The starting design was a nanobody modelled against a DUF192 domain-containing protein from Lentisphaerota, where it sat across a short helical stretch and the neighbouring loops. All structures and outcomes here were computed predictions, and none was tested experimentally.

Target sequence: MKKILCLVLLLCLAGFAGEGKKARPQYWPLQIGEIFFARLELALNDSERSRGLMHRRELAEDQGMIFVFPQERVLRFWMKNTPLPLDVIFVNRQGVVVAAVHMPPEPPQQPGESDLEYESRLPTYSSGAAAQIAQELRSGMVSQLGLQAGDKISLDIEQLLSLINEE

Starting design: QVQLQESGGGLVQAGGSLRLSCKASGIPLEYLMMTWYRQAPGKERELVALILDEDNPNTVDSVKGRFTISRDNVQNTVYLEMNNLKPEDTAVYYCNAKSLLTNKRYWGQGTQVTVSS

The predicted pose of the binder on its target:
């Protein structure tokens, strides 16, 4: 992964901001501070958002997932079936970080434990205020980037929202 | 402070029905995951039903089709409707709230349900 200057953002936009060739890109490129996330997967529908990074066992520094919600609201995440520790950054419609938190893994579902019993014991990680975008990143990224509530992230939120409306 | 008050328990004959209520105060239900547990004498406390923050009710298999959890956001109250009650449903029923903001859990004092054969 690269501690790259903002220059790399120009490459990220060529695919659809100026060219708009595909209805949906494979990844959403994003610069946050010194780190360029070249391989953020998109979660644009209920199935993708619910699955998230479940069962993922490793994540490179430039990898993660960006979750796009059709409505701004208090968001709630959990670590169901997610053995990889993660950080999550919640962002409102104006591109402002409303919360940034660490999500450690939980003990996996045990033999004889029903789905309901398992889900009931999982902590939830809330945005605490209205958010429209979430990013799940490699554990430690919030600290490494020095992110806190009130920071602004350069996101083309209207373009992200247009990807939902295309489904 | 989140406080929970259960009501609606009592003595009922097998095959009968009861509706338990759990009134939450201190925080709106939209920030809580609400769960019903029960504990029979000499037994471990067991989960019975929960309702997710999107009004997605669920019950354990042993009571499916007989028990229904629901919520009323205006009254800030969660209900457990229990139908076709059996003696094995005899227990103290506890309401539990988990804050979706802090993950703290809060318990009511419980309400006794006794099903006579």
């Amino acid at each position: 992964m690269k501690k790259i200057l903002c220059l790399v953002l120009l490459l990220c936009l060529a695919g659809f901001a100026g060219e708009g060739k595909k209805a949906r890109p494979q990844y959403w490129p994003l610069q946050i501070g010194e780190i360029f996330f070249a391989r953020l997967e998109l979660a644009l529908n209920d199935s993708e958002r619910s699955r998230g990074l479940m069962h993922r066992r490793e994540l490179a520094e430039d990898q993660g997932m960006i979750f796009v919600f059709p409505q701004e609201r208090v968001l709630r995440f959990w670590m169901k079936n997610t053995p990889l520790p993660l950080d999550v950054i919640f962002v409102n419609r104006q591109g402002v970080v409303v919360a940034a938190v660490h999500m450690p893994p939980e003990p996996p579902q045990q033999p004889g434990e029903s789905d309901l019993e398992y889900e009931s014991r999982l902590p939830t990680y809330s945005s605490g205020a209205a958010a429209q975008i979430a990013q799940e990143l490699r554990s430690g990224m919030v600290s490494q980037l020095g992110l806190q509530a009130g920071d602004k992230i350069s996101l083309d939120i209207e373009q992200l929202l247009s990807l939902i409306n295309e489904e | 402070q989140v406080q929970l008050q259960e009501s609606g328990g009592g003595l009922v004959q097998a095959g009968g029905s009861l509706r338990l209520s759990c009134k939450a105060s201190g925080i709106p239900l939209e920030y809580l995951m609400m769960t019903w547990y029960r504990q029979a004498p000499g037994k471990e406390r067991e989960l019975v039903a929960l309702i997710l923050d999107e009004d997605n009710p669920n019950t354990v298999d042993s009571v499916k089709g007989r028990f229904t959890i629901s919520r009323d956001n205006v009254q800030n109250t969660v209900y457990l409707e229990m139908n076709n009650l059996k003696p094995e449903d005899t227990a103290v029923y506890y309401c539990n709230a988990k804050s979706l903001l802090t993950n703290k859990r809060y318990w009511g004092q419980g309400t006794q349900v006794t099903v006579s054969s």

Residues were numbered sequentially along each chain, not by an antibody scheme. On the helix, target Leu116 lay against binder Leu47, Leu50 and Asn58, and target Ser120 against binder Met33 and Leu50. From CDR3, Arg105, Lys98 and Asn103 hydrogen-bonded to the target backbone at Ser120, Leu122 and Thr124, respectively, while Leu100 rested on target Arg76 and Thr124. In CDR1, Tyr31 met target Val74, and the Glu30 backbone bonded to target Arg76. Each design was built on the best one so far, called the template.

When Asn103Asp was introduced into the template, predicted binding declined sharply. The asparagine had rested on target Pro123 and hydrogen-bonded to both the backbone and side chain of Thr124, whereas the variant could not be placed reliably. Aspartate has nearly the same shape, but its charged side chain cannot donate a hydrogen bond, which probably mattered here.

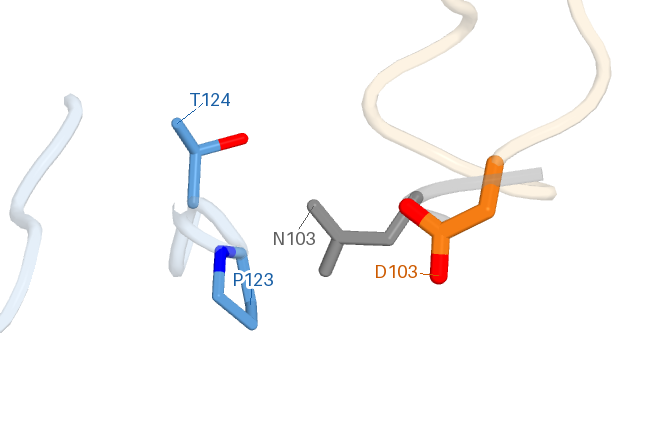
Asn103Asp beside target Pro123 and Thr124, with the old side chain in gray, the new one in orange and target residues in blue. Only one of the repeated predictions is pictured each time, with dashes for its possible hydrogen bonds; the text counts only contacts that most of the models share.

The Leu50Met and Leu52Ile variant, set against the template, was predicted to bind tighter. In CDR2, Met50 kept the contacts with target Leu116 and Ser120, and Ile52 grazed target Trp78, where leucine had made no lasting contact. Reshaped hydrophobic side chains may have fitted this surface better, though neither could be credited alone. Both were carried forward.

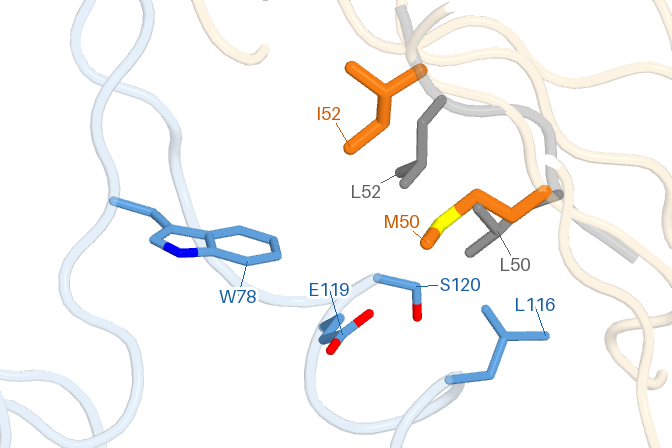
Leu50Met and Leu52Ile with target Trp78, Leu116, Glu119 and Ser120.

It seemed that Leu101Phe with Arg105His, both in CDR3, was very unfavorable to modelled binding. Leu101 had only brushed target Ser126, while Arg105 had bonded to the backbone of target Ser120. No dependable binding mode remained. Histidine may have been too short for that bond, although the added bulk at 101 could also have contributed.

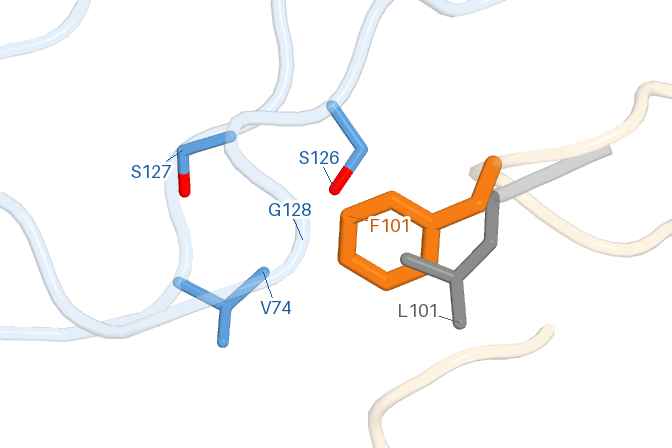
Leu101Phe laid onto the template's pose, near target Val74, Ser126 and Gly128.

When Thr59Ile and Arg105Lys were introduced, predicted binding fell steeply. Thr59 in CDR2 had lightly touched target Leu116, and the variant's placement was uncertain. Lysine preserved the charge at 105, hinting that arginine's reach and hydrogen-bonding geometry mattered at target Ser120, but the effect of Ile59 could not be separated.

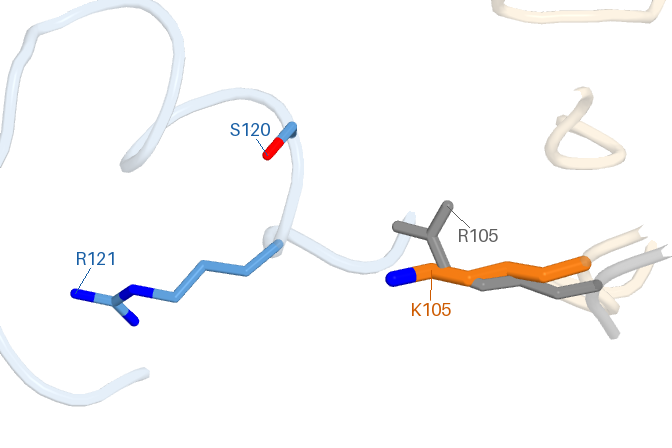
Arg105Lys beside target Ser120 and Arg121.

Compared with the template, the Lys98Glu and Asn103Ser variant was expected to bind far more weakly. The original CDR3 residues had bonded to the backbone of target Leu122 and Thr124, and no convincing complex formed without them. Glutamate cannot donate a hydrogen bond as lysine does, and serine is shorter than asparagine, so either could have loosened the hold on this loop.

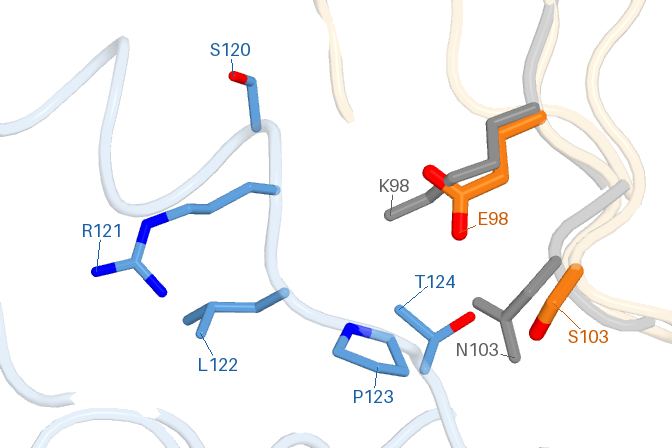
Lys98Glu and Asn103Ser laid onto the template's pose, along target Ser120 to Thr124.

Met33Arg with Met50Leu appeared highly unfavorable to predicted binding. Both methionines had lain against target Ser120, with Met50 also meeting target Leu116, and the variant found no reliable orientation. Since the starting design had accommodated Leu50, the likelier cause was a long, charged arginine in CDR1 close to the helix.

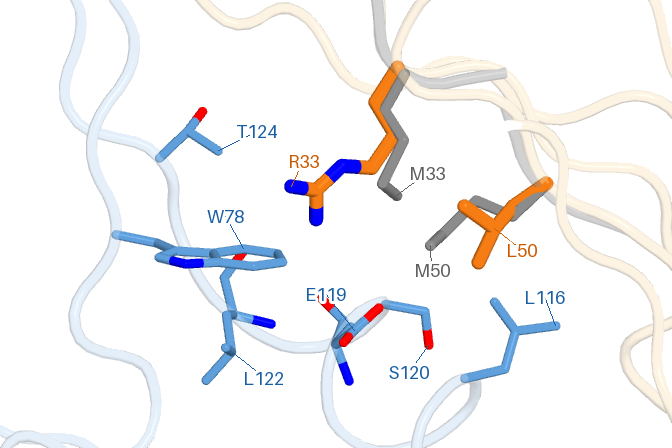
Met33Arg and Met50Leu laid onto the template's pose, near target Trp78, Leu116 and Ser120.

When Asp55Gly and Leu100Phe entered the template, computed binding improved. Position 55 in CDR2 made no persistent contact either way. Phe100 kept the backbone hydrogen bond to target Thr124 and lay against both Arg76 and Thr124, where the template's leucine had covered only Arg76. Elsewhere, binder Asp53 gained a salt bridge to target Arg76, and binder Tyr37 and Arg105 gained hydrogen bonds to target Ser120. An aromatic ring plausibly suited arginine's flat, charged group, although glycine may also have let CDR2 adjust. Both replacements were kept.

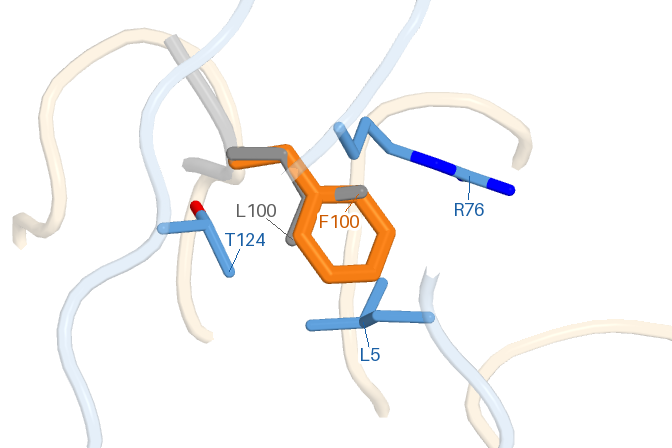
Leu100Phe with target Leu5, Arg76 and Thr124.

Against this template, the Asn58Thr and Phe100Leu variant was predicted to bind more weakly. Thr58 only skimmed target Leu116, which asparagine had contacted fully. Leu100 kept its backbone bond but no longer rested on target Thr124, and the salt bridge from binder Asp53 disappeared. Looser packing at either site could have explained the decline.

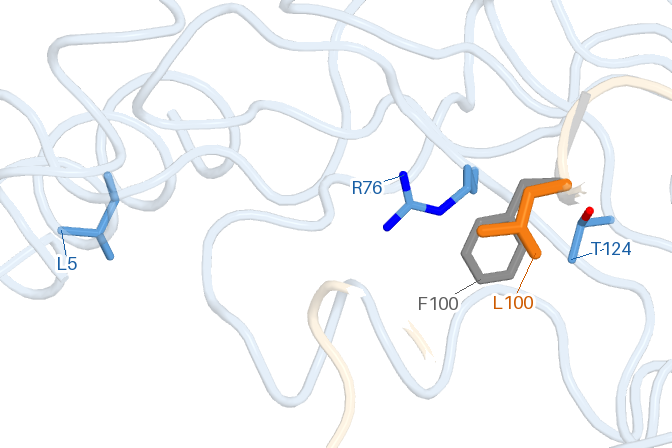
Phe100Leu beside target Leu5, Arg76 and Thr124.

It seemed that Ile52Thr with Phe100Tyr was unfavorable to modelled binding. Tyrosine retained the contacts at 100, but Thr52 lost the light touch on target Trp78. The nanobody also shifted, and target Ser120 lost its contact with binder Met50 and its side-chain bonds to binder Tyr37 and Arg105. Each replacement added a hydroxyl, perhaps where a nonpolar surface fitted better.

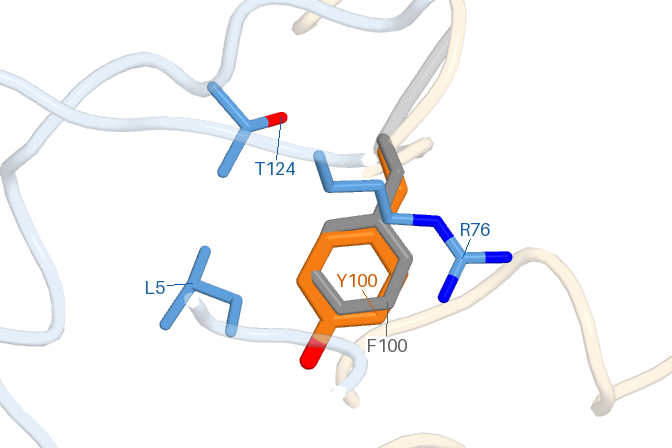
Phe100Tyr with target Leu5, Arg76 and Thr124.

When Asn58Tyr was introduced alone, predicted binding dropped greatly. Asn58 in CDR2 had sat against target Leu116, and with tyrosine the complex could not be modelled with confidence. The large ring probably lacked room beside the helix.

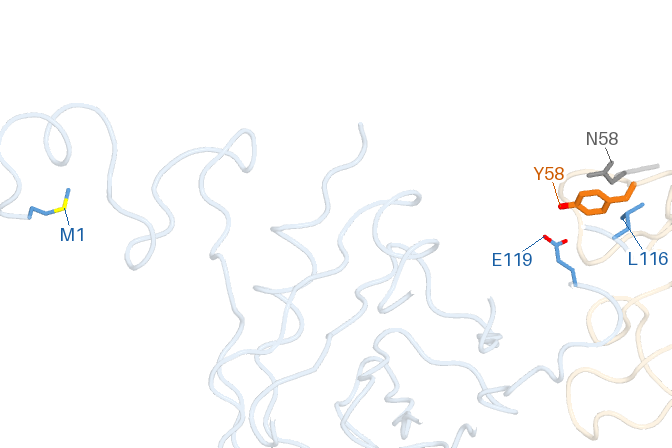
Asn58Tyr near target Met1, Leu116 and Glu119.

The Asn103Gly and Arg105Tyr variant was computed to bind much more weakly than the template. The replaced side chains had engaged target Ser120, Pro123 and Thr124, and no trustworthy placement survived. Glycine offers no side chain and tyrosine cannot reproduce arginine's several hydrogen-bond donors, so CDR3 had likely lost polar anchoring.

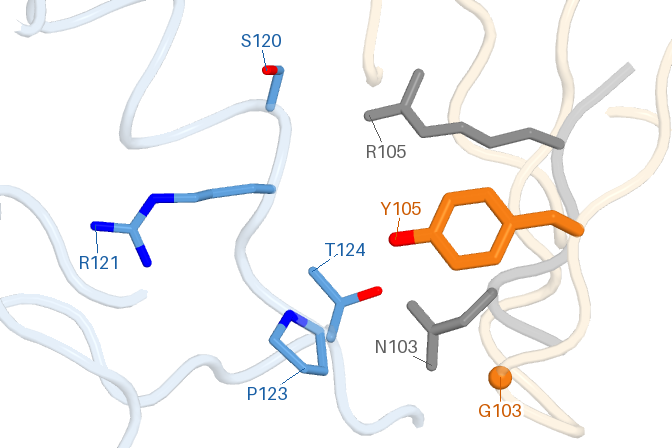
Asn103Gly and Arg105Tyr with target Ser120, Arg121, Pro123 and Thr124.

Placed in the template, Ile52Gly with Phe100Leu looked unfavorable to predicted binding. Gly52 no longer reached target Trp78, while Leu100 kept the same partners as phenylalanine. A new salt bridge between binder Glu54 and target Arg73 did not compensate, possibly because the smaller side chains buried less surface.

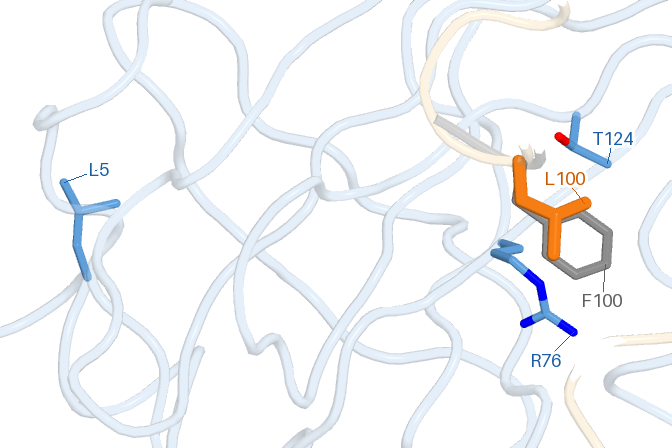
Phe100Leu near target Leu5, Arg76 and Thr124.

When Asn56Ser was introduced, predicted binding held about steady. Neither residue at this CDR2 position made lasting contact with the target, consistent with a site that tolerated an exchange of small polar side chains. The template kept Asn56.

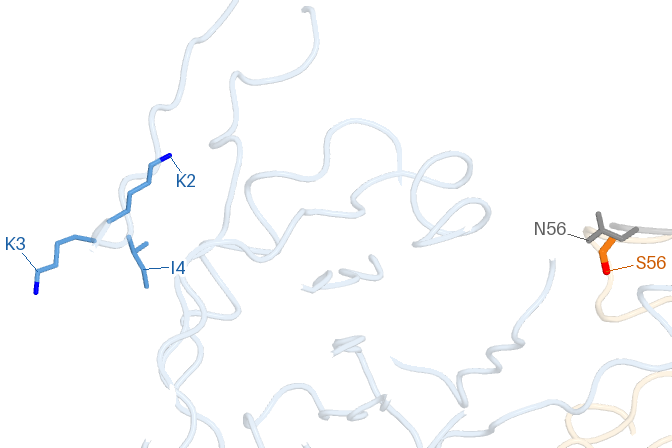
Asn56Ser with target Lys2, Lys3 and Ile4.

Relative to the template, the Ile52Pro and Phe100Leu variant was expected to bind less tightly. Leu100 retained the contacts at its position, but Pro52 lost touch with target Trp78, and binder Tyr37 lost its bond to target Ser120. Binder Glu54 again paired with target Arg73 without rescuing the design. Reduced hydrophobic contact or proline's constraint on CDR2 may have been responsible.

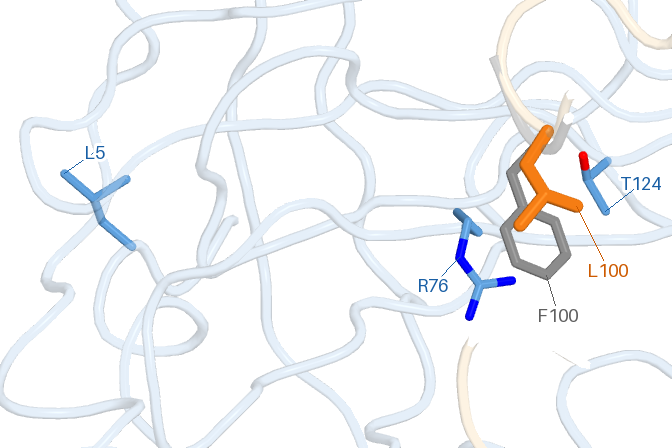
Phe100Leu alongside target Leu5, Arg76 and Thr124.

It seemed that Leu29Phe with Thr59Ala was favorable to modelled binding. Position 29 in CDR1 made no stable target contact before or after, and Ala59 brushed target Leu116 as threonine had. Binder Met33 eased away from target Ser120. The contacts did not explain the gain, but both replacements passed into the template.

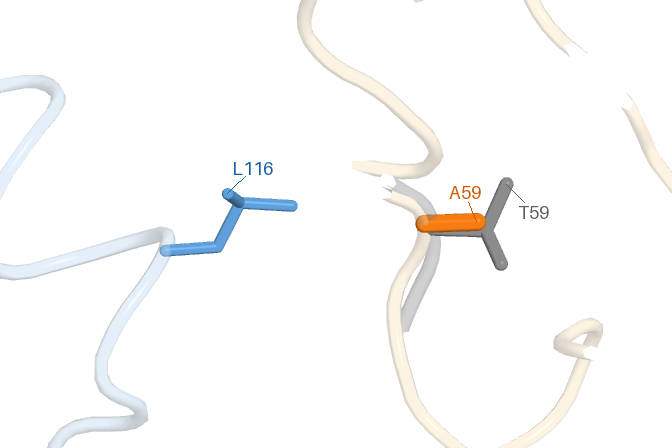
Thr59Ala beside target Leu116.

When Met33Thr was introduced, predicted binding improved. The methionine had by then only grazed target Ser120, and threonine made no consistent contact. With no new interaction to account for the result, one possibility was that a shorter side chain left its neighbours room to settle. Thr33 was carried forward.

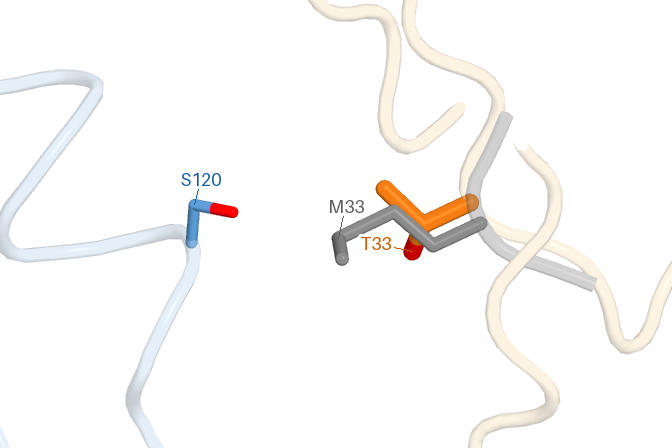
Met33Thr beside target Ser120.

The Phe100Val and Arg105Phe variant was predicted to bind far more weakly than the template, in which Phe100 now spanned target Val74, Arg76, Thr124 and Ser126. Valine reached only Arg76 and Thr124. Phe105 merely brushed target Ser120, losing arginine's hydrogen bonds, and the bond from binder Tyr37 went too. Both lost packing and lost polar contacts probably contributed.

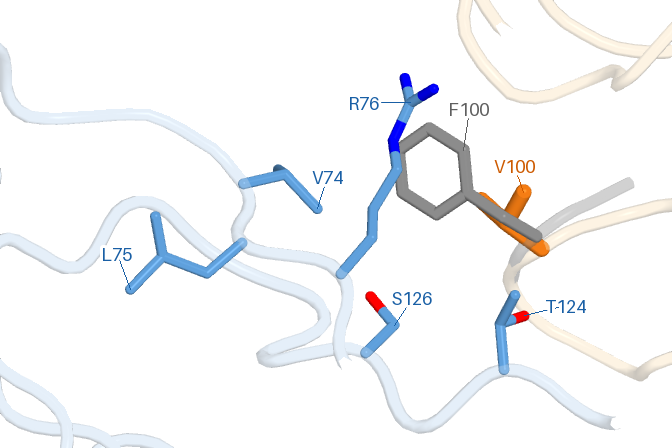
Phe100Val with target Val74, Arg76, Thr124 and Ser126.

Phe100His with Arg105Thr appeared strongly unfavorable to computed binding. His100 contacted and hydrogen-bonded to target Arg76 and Thr124 but gave up Val74 and Ser126. Thr105 made no lasting contact, and binder Tyr37 and Asn103 lost their bonds to the side chains of target Ser120 and Thr124, respectively. Histidine's polar contacts apparently could not offset these losses.

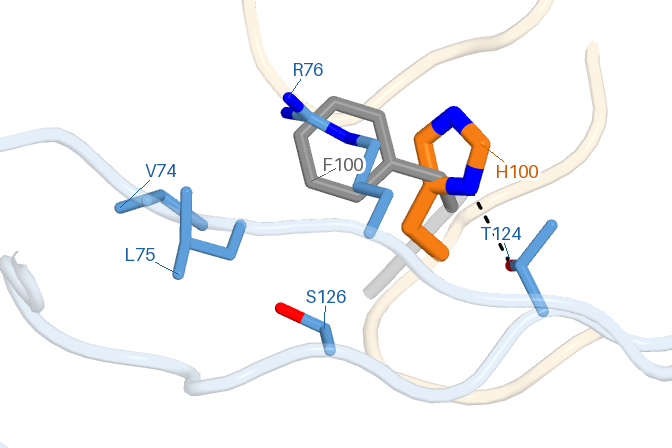
Phe100His with target Val74, Arg76, Thr124 and Ser126.

The best design overall carried Leu29Phe, Met33Thr, Leu50Met, Leu52Ile, Asp55Gly, Thr59Ala and Leu100Phe. It was predicted to bind far better than the starting design, with a confidently modelled interface.

Final design: QVQLQESGGGLVQAGGSLRLSCKASGIPFEYLTMTWYRQAPGKERELVAMIIDEGNPNAVDSVKGRFTISRDNVQNTVYLEMNNLKPEDTAVYYCNAKSFLTNKRYWGQGTQVTVSS

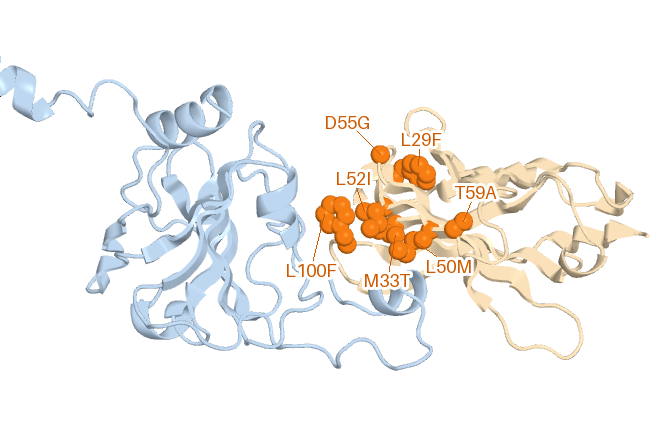
The final complex, with the target in pale blue, the binder in pale orange and side chains that differ from the start as orange spheres.

The predictions favored a binder that held the target's Ser120 to Thr124 stretch with hydrogen-bond donors, namely Lys98, Asn103 and Arg105 in CDR3, supported by framework Tyr37. They preferred phenylalanine at binder position 100, spread over target Val74, Arg76, Thr124 and Ser126, with binder Asp53 pairing with that arginine and binder Tyr31 meeting the valine. Around target Leu116 they favored the binder's hydrophobic Leu47 and Met50 and its compact Asn58, with Ile52 against target Trp78. At binder position 33, threonine did better than methionine.

The clearest things to avoid in the binder were aspartate at 103 and tyrosine at 58, each strongly disfavored on its own. Every design that altered Lys98, Asn103 or Arg105 fared far worse, as did the one with arginine at 33, and designs that gave up Ile52 or Phe100 also declined. Most of those replacements came in pairs, so the predictions favored keeping these polar anchors and hydrophobic contacts together without fixing the share of each.